Target, a DUF5133 domain-containing protein from Streptomycetaceae (possibly a single domain of it): MLMAHPAVLKDLVEQYEALRSVHAEASTPEARRRMDDIASTLCVTTGTRDIEAALAAARSRVVEARPAPLLPS

Starting antibody Fv: VH: EVQLVESGGGLVQPGGSLRLSCAASGFTFSDYWMTWVRQAPGKGLEWIGYIQARVGLTYYASWAKSRSTISRDTSKNTVYLQMGSLRAEDMAVYYCARASEKYGFGMDAWGQGTTVTVSS VL: AIRMTQSPSSFSASTGDRVTITCQASESSSDELSWYQQKPGKAPKLLIYYVSNLESGVPSRFSGSGSGTDFTLTISSLQPEDFATYYCAQLGSDDSVEWVFGGGTKVEIK

Predicted complex (target, then binder):
Amino acid sequence: MLMAHPAVLKDLVEQYEALRSVHAEASTPEARRRMDDIASTLCVTTGTRDIEAALAAARSRVVEARPAPLLPS
Amino acid sequence: EVQLVESGGGLVQPGGSLRLSCAASGFTFSDYWMTWVRQAPGKGLEWIGYIQARVGLTYYASWAKSRSTISRDTSKNTVYLQMGSLRAEDMAVYYCARASEKYGFGMDAWGQGTTVTVSS
Amino acid sequence: AIRMTQSPSSFSASTGDRVTITCQASESSSDELSWYQQKPGKAPKLLIYYVSNLESGVPSRFSGSGSGTDFTLTISSLQPEDFATYYCAQLGSDDSVEWVFGGGTKVEIK
């Protein structure tokens, strides 16, 4: 499966999480549109059908990419 | 039919700036990364940066970051490159290209390029 | 930052020859490595992505291989239309998310 670069996925997830927090406090059309755009982009870049699956795939990809000098396999 | 058309090249003065446009058609613009690559006369290809068209997330080559801005207008399916503090080494053909995860971020469609000449 | 060393810088070959072009990265990075063909006065054309996948419409005489720091483009039987300059490019695995091109290989047909 081809997914976006881990750094790109990390940036998208962080932007989504930040907007989710703002939207919960002060719902605005601009914040909702931006959240929807990031969610759509996350789904495309992870090859998933919904935002929860996209976030799970993106977080897993970011964790796997962290340096681990003694990682077995 | 996928098409990318660059414009905005021409003669600029040292210390000046450029603003290039790339009009895209024939594909879902928002799903792609739009890329700028340049090539000085007789030289190789040099990546400048790219932008994710839907969300506007940008990444730049280290040498370009301090003086370059890539932006887009989704209503016009157009990506832009603005670069300041121009010097002789900025004389090049500037290409726009698209990329996607489908091709490992390979640049699978290119424009014909627009030429920037920096006067002496 | 990753540096890509592409070799040879140029050479001449005959129609039918097997041609091998190499790229070496200064450090191990991602498998997002692509090969491009550029003819004089034209934009580059994607040949191979993700090390070994042929782009649609590219003749099967082109192939890519490699891993780690060493990557190869092979043309199994050189044709007159293969006269061009070839570039590799690799996407860095660090936070800069930067594409780096090799210096290019000019293939001249005798």
């Amino acid at each position: 499966m081809l997914m976006a670069h881990p750094a790109v996925l990390k940036d998208l997830v962080e932007q989504y999480e930040a907007l989710r927090s703002v939207h919960a406090e002060a719902s605005t059309p601009e914040a909702r549109r931006r959240m929807d755009d990031i969610a759509s982009t996350l789904c495309v870049t992870t090859g998933t059908r919904d935002i929860e699956a996209a976030l799970a795939a993106a977080r897993s990809r970011v964790v796997e990419a962290r340096p681990a000098p003694l990682l077995p396999s | 039919e996928v098409q990318l058309v660059e414009s905005g090249g021409g003669l600029v003065q040292p210390g000046g700036s450029l603003r290039l446009s790339c009009a895209a058609s024939g594909f879902t613009f928002s799903d792609y990364w739009m890329t700028w690559v340049r090539q000085a006369p007789g030289k190789g290809l040099e990546w400048i940066g790219y932008i994710q068209a839907r969300v506007g997330l940008t990444y730049y080559a280290s040498w370009a970051k301090s003086r370059s801005t890539i932006s887009r207008d989704t209503s016009k399916n157009t990506v832009y490159l603005q670069m300041g503090s121009l010097r002789a080494e900025d004389m090049a053909v500037y290409y726009c290209a698209r990329a996607s995860e489908k091709y490992g971020f390979g640049m699978d469609a290119w424009g014909q390029g627009t030429t920037v000449t920096v006067s002496s | 930052a990753i540096r890509m060393t592409q070799s040879p810088s140029s050479f001449s070959a005959s129609t039918g020859d097997r041609v091998t072009i190499t790229c070496q990265a200064s450090e191990s990075s991602s498998d997002e490595l692509s090969w491009y063909q550029q003819k004089p006065g034209k934009a580059p054309k994607l040949l191979i992505y993700y090390v070994s996948n042929l782009e649609s419409g590219v003749p099967s005489r082109f192939s890519g291989s490699g891993s780690g720091t060493d990557f190869t483009l092979t043309i199994s039987s050189l044709q007159p239309e293969d006269f061009a300059t070839y570039y590799c490019a690799q996407l860095g695995s660090d936070d800069s998310v930067e594409w780096v091109f090799g210096g290019g290989t000019k293939v001249e047909i005798k």

The site comprises the target's N-terminal loop (L2 to H5) and two helical stretches, one bearing V8, D11 and L12, the other running from R34 to T45. In the starting design, the light chain meets the loop, while the heavy-chain CDRs cover the helices and reach A4. Binder residues carry the prefix H: or L: and are numbered sequentially along each chain; target residues have no prefix. All structures and effects described here are computed predictions that have not been checked by experiment. Each mutant is compared with the template, the best design up to that point.

When H:E101I, L:G92S and L:S96T are introduced into the starting design, predicted binding improves. In CDR-H3, H:E101 lies against A4 and T45; isoleucine keeps only T45, and H:F105 also loses A4. L:S92 retains the glycine's backbone hydrogen bond to H5, and L:96 makes no lasting contact as either residue. Removing a charge from a largely nonpolar patch may help, but the contacts do not explain the gain, and no single mutation can be credited. All three enter the template.

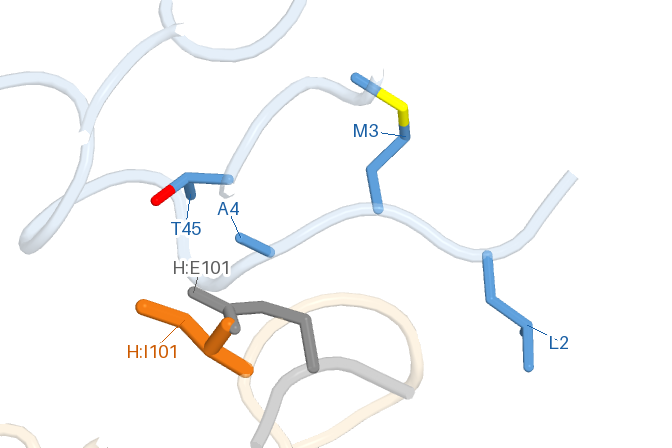
H:E101I beside L2, M3, A4 and T45, with the old side chain in gray, the new one in orange and target residues in blue. Only one of the repeated predictions is pictured each time, with dashes for its possible hydrogen bonds; a bond that most other predictions lack is treated as absent in the text.

The H:F105M, L:E32L, L:L91A mutant shows much poorer predicted binding, and the model cannot place it reliably on the target. In the template, H:F105 rests on V8, L:L91 lies against H5, and L:E32 grazes M3 and H5. Exchanging a rigid ring for methionine and cutting leucine back to alanine could loosen the fit at two neighboring target residues. The template is kept.

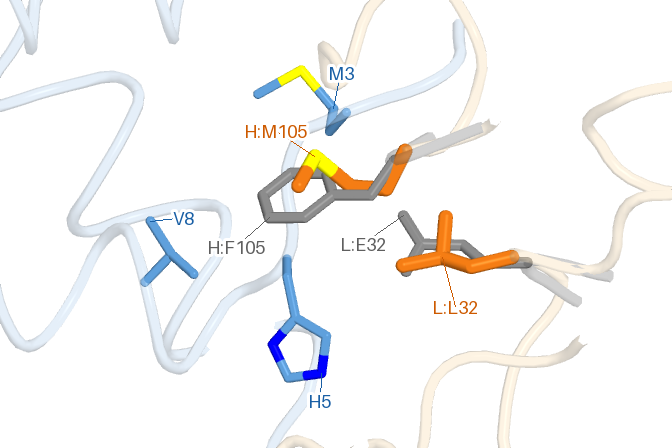
L:E32L and H:F105M near M3, H5 and V8, overlaid on the template's pose.

Carrying H:V55M, H:L57I and L:N53A, the binder is expected to attach far less firmly. In the template's CDR-H2, H:V55 nestles against D37, I38 and T41 and forms a backbone hydrogen bond to R34, while H:L57 covers D11 and L12. L:N53 has no stable contact. The mutant's position is uncertain, so the cause is unresolved, though a long methionine may fit poorly where valine sits. None of the mutations is retained.

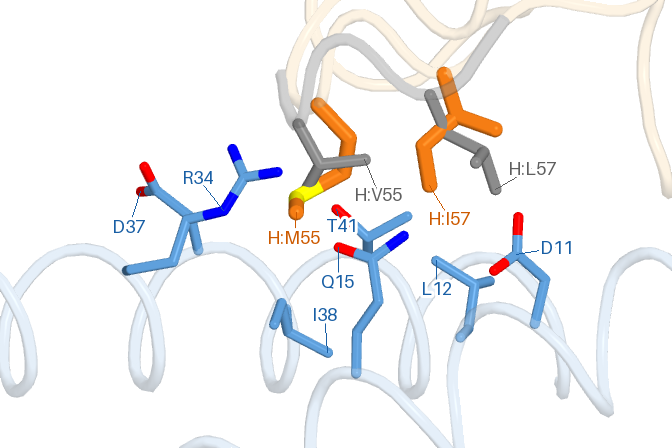
H:V55M and H:L57I with D11, L12, Q15, R34, D37, I38 and T41.

The H:R54T, H:V55E, H:Y59N mutant is built from the same template and is predicted to be much the weaker binder, with no well-defined binding mode. H:R54 normally lies along D37 and S40 and hydrogen-bonds to T41; H:Y59 covers V8 and hydrogen-bonds to D11. The shorter replacements probably cannot span these distances, and glutamate at H:55 would bring a negative charge close to D37. The mutant is discarded.

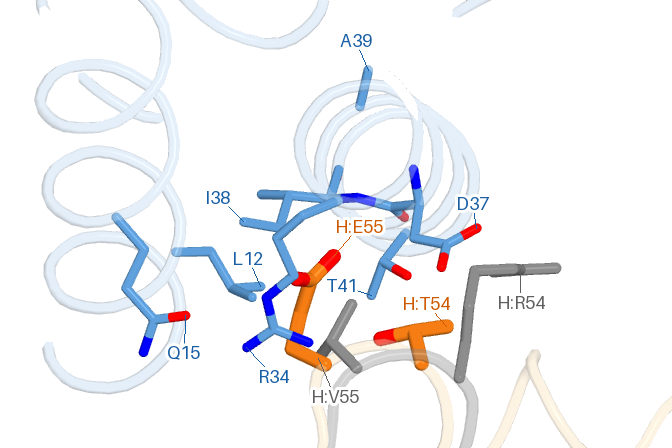
H:V55E and H:R54T near R34, D37, I38 and T41, superimposed on the template's pose.

When H:L57I and L:E32Y are introduced, computed binding declines sharply. Isoleucine moves the branch point of the side chain covering D11 and L12, and tyrosine puts a large ring where glutamate only brushes M3 and H5. No dependable complex emerges, so neither change can be singled out, and the template stands.

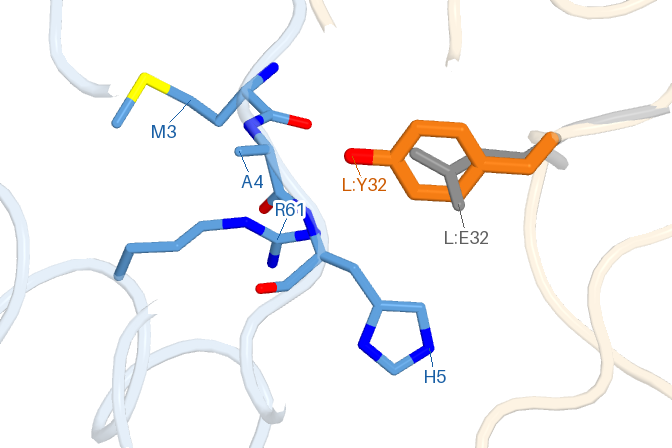
L:E32Y beside M3, A4, H5 and R61, shown on the template's pose.

The H:V55I, L:E32Y mutant shows far poorer binding in the model. Isoleucine preserves valine's branching and adds a methyl group beside D37, I38 and T41, a modest change for so large an effect. The tyrosine is shared with the preceding mutant, but again the placement is too uncertain to reveal a cause. The pair is set aside.

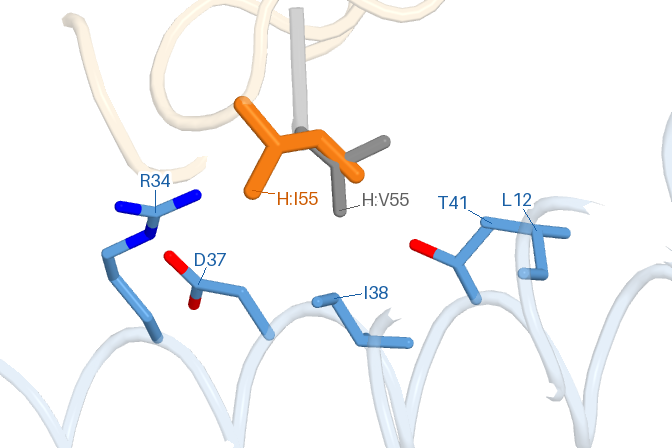
H:V55I with L12, R34, D37, I38 and T41.

With H:D31Q and H:Y59F, the binder is predicted to hold the target much less firmly, and its orientation is unresolved. H:D31, in CDR-H1, touches V44 in the template. Phenylalanine at H:59 could still cover V8 but lacks the hydroxyl for bonding to D11. Loss of that bond is a plausible cause, although the glutamine may also contribute. The template is unchanged.

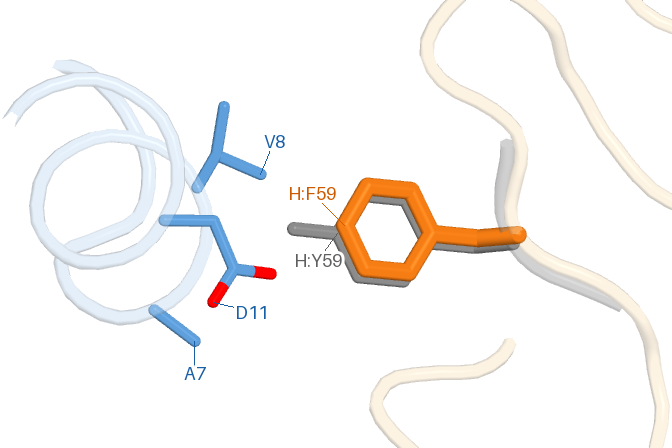
H:Y59F near A7, V8 and D11, laid over the template's pose.

The H:K102Y, L:L91T, L:S93H mutant is modelled as by far the weaker binder. In the template, H:K102 and L:S93 make only glancing contact with L2 and H5, respectively, whereas L:L91 sits against H5. Threonine offers less nonpolar surface there, and the two new rings may crowd the interface, but no credible arrangement is found to support either idea. These mutations are dropped.

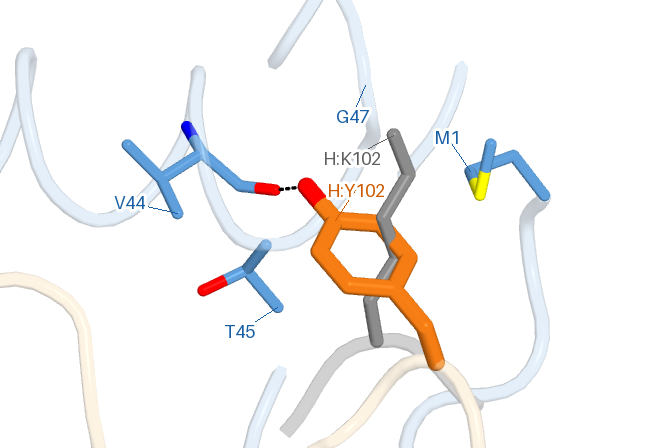
H:K102Y with M1, V44, T45 and G47.

On introducing H:G56K and L:L91V, predicted binding falls steeply and the complex becomes ill-defined. H:G56 has no persistent target contact, but glycine may permit a CDR-H2 turn that lysine strains. Valine, like alanine and threonine before it, shortens L:91, consistent with a need for leucine's reach toward H5, though none of these is tested alone. The template is retained.

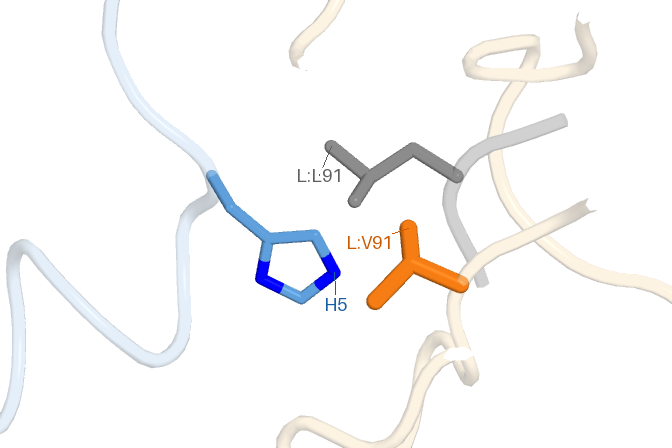
L:L91V beside H5.

The H:R54S, L:S93E mutant shows much poorer computed binding, without a settled position on the target. Serine, like threonine, removes the long, positive side chain that runs past D37 and S40 to bond with T41. Glutamate adds a charge where L:S93 only skims H5. The arginine seems the likelier loss, and neither mutation is kept.

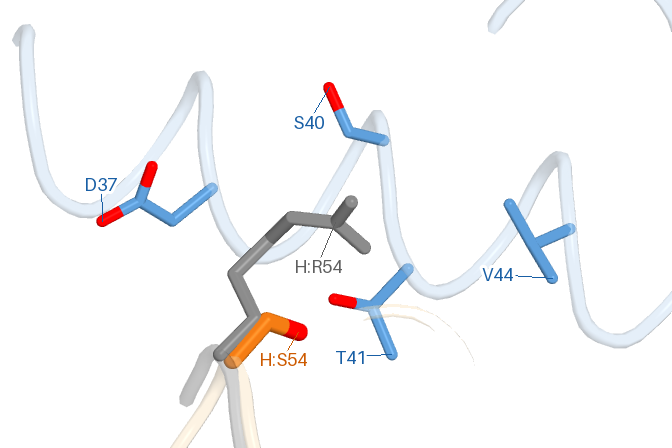
H:R54S near D37, S40, T41 and V44, placed on the template's pose.

Carrying H:W33Y and L:Y50L, the binder is expected to attach much more loosely. In the template, H:W33 presses on V8 and L:Y50, in CDR-L2, on L2. Both mutations shrink an aromatic side chain and may leave these hydrophobic residues less well covered, although the model gives no trustworthy geometry. The template stays.

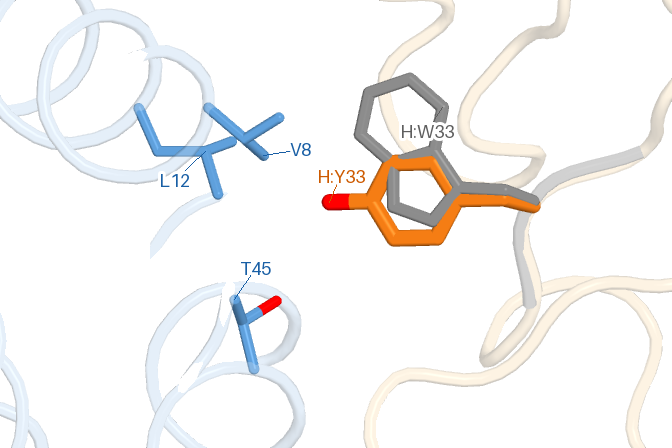
H:W33Y with V8, L12 and T45.

The H:Q52T, H:L57N, H:F105Q mutant is predicted to be a far weaker binder than the template, and it docks in no definite way. Threonine shortens the side chain that meets T41, while polar amides replace the nonpolar groups over L12 and V8. Poorer hydrophobic contact is a reasonable inference. The mutant is not pursued.

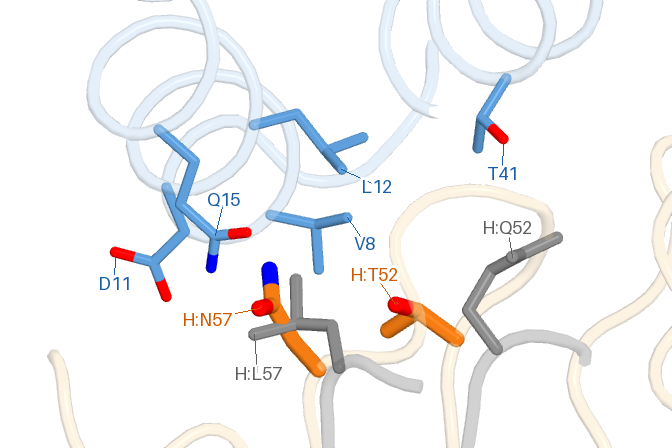
H:L57N and H:Q52T near V8, D11, L12, Q15 and T41, overlaid on the template's pose.

When H:V55I, H:Y103I and L:E32Y are introduced together, predicted binding improves. H:I55 keeps valine's contacts with D37, I38 and T41 and the backbone bond to R34. Where glutamate only grazed the loop, L:Y32 lies against M3 and H5 and hydrogen-bonds to R61 and to the backbone of M3 and A4. L:Y50 also gains contact with M3. H:103 goes from brushing L2 to making no lasting contact.

This mutant differs from the much weaker H:V55I, L:E32Y pair only by H:Y103I, so that mutation makes the difference in this background. Removing the CDR-H3 ring may let the target's loop settle against L:Y32, though the contacts do not establish this. All three mutations join the template.

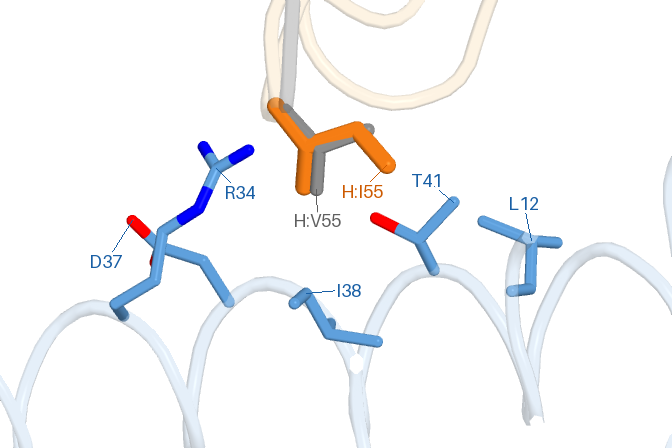
H:V55I among L12, R34, D37, I38 and T41.

The H:I55T, H:G104N mutant shows far poorer predicted binding than this new template and cannot be positioned with confidence. Threonine keeps the branching but puts a hydroxyl into the partly hydrophobic contact with I38 and T41. Asparagine adds bulk where H:G104 just reaches M3 and could restrict CDR-H3. Either might be responsible, and both are rejected.

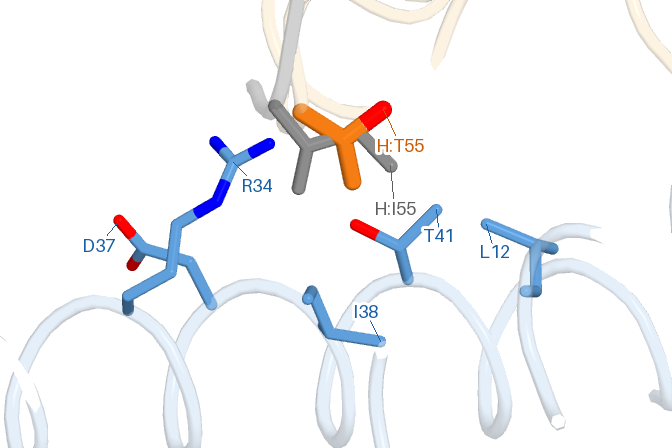
H:I55T near L12, R34, D37, I38 and T41, superimposed on the template's pose.

Carrying H:L57I and L:W99L, the binder is predicted to attach more firmly. H:57 shifts along the helix from D11 and L12 to Q15, while L:99 has no sustained target contact before or after. Elsewhere, H:I101 gains V8 and H:K102 hydrogen-bonds to the backbone of V44, suggesting that CDR-H3 settles differently. The two mutations are not separated, and the earlier, weaker mutants containing H:L57I suggest that its effect depends on context. Both are carried forward.

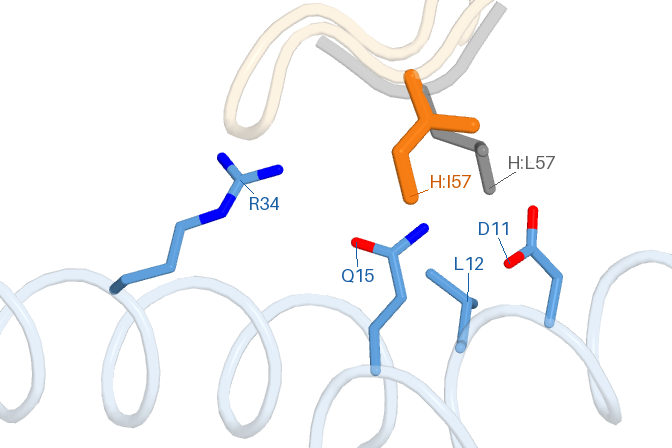
H:L57I with D11, L12, Q15 and R34.

The best design overall thus carries H:V55I, H:L57I, H:E101I, H:Y103I, L:E32Y, L:G92S, L:S96T and L:W99L. Its interface is modelled with confidence, and its predicted binding is far better than that of the starting design.

Final sequence: VH: EVQLVESGGGLVQPGGSLRLSCAASGFTFSDYWMTWVRQAPGKGLEWIGYIQARIGITYYASWAKSRSTISRDTSKNTVYLQMGSLRAEDMAVYYCARASIKIGFGMDAWGQGTTVTVSS VL: AIRMTQSPSSFSASTGDRVTITCQASESSSDYLSWYQQKPGKAPKLLIYYVSNLESGVPSRFSGSGSGTDFTLTISSLQPEDFATYYCAQLSSDDTVELVFGGGTKVEIK

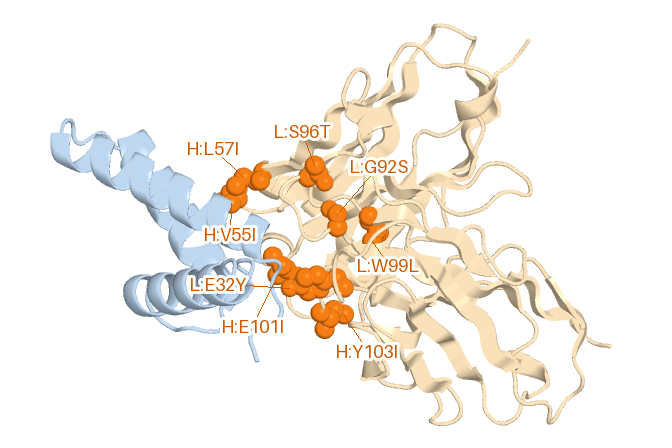
The final complex, with the target in pale blue, the binder in pale orange and side chains that differ from the start as orange spheres.

For this target, the predictions favor aromatic and aliphatic cover around V8, supplied by H:W33, H:Y59, H:I101, H:F105 and L:V97, with the H:Y59 hydroxyl available to D11. Along R34 to T45, they favor arginine at H:54, glutamine at H:52, valine or isoleucine at H:55, and lysine at H:102 to reach the V44 backbone. H:57 suits a branched nonpolar residue. At the N-terminal loop, they favor leucine at L:91, a backbone bond from L:92 to H5, and tyrosines at L:50 and L:32, the latter accompanied by isoleucine rather than tyrosine at H:103.

The predictions argue against shortening H:R54 or L:L91, shrinking the aromatic contacts or removing the H:Y59 hydroxyl, placing polar residues at H:55, H:57 or H:105, and replacing the glycines at H:56 and H:104. Each of these cautions rests on combined mutations, so it is less certain for any one position.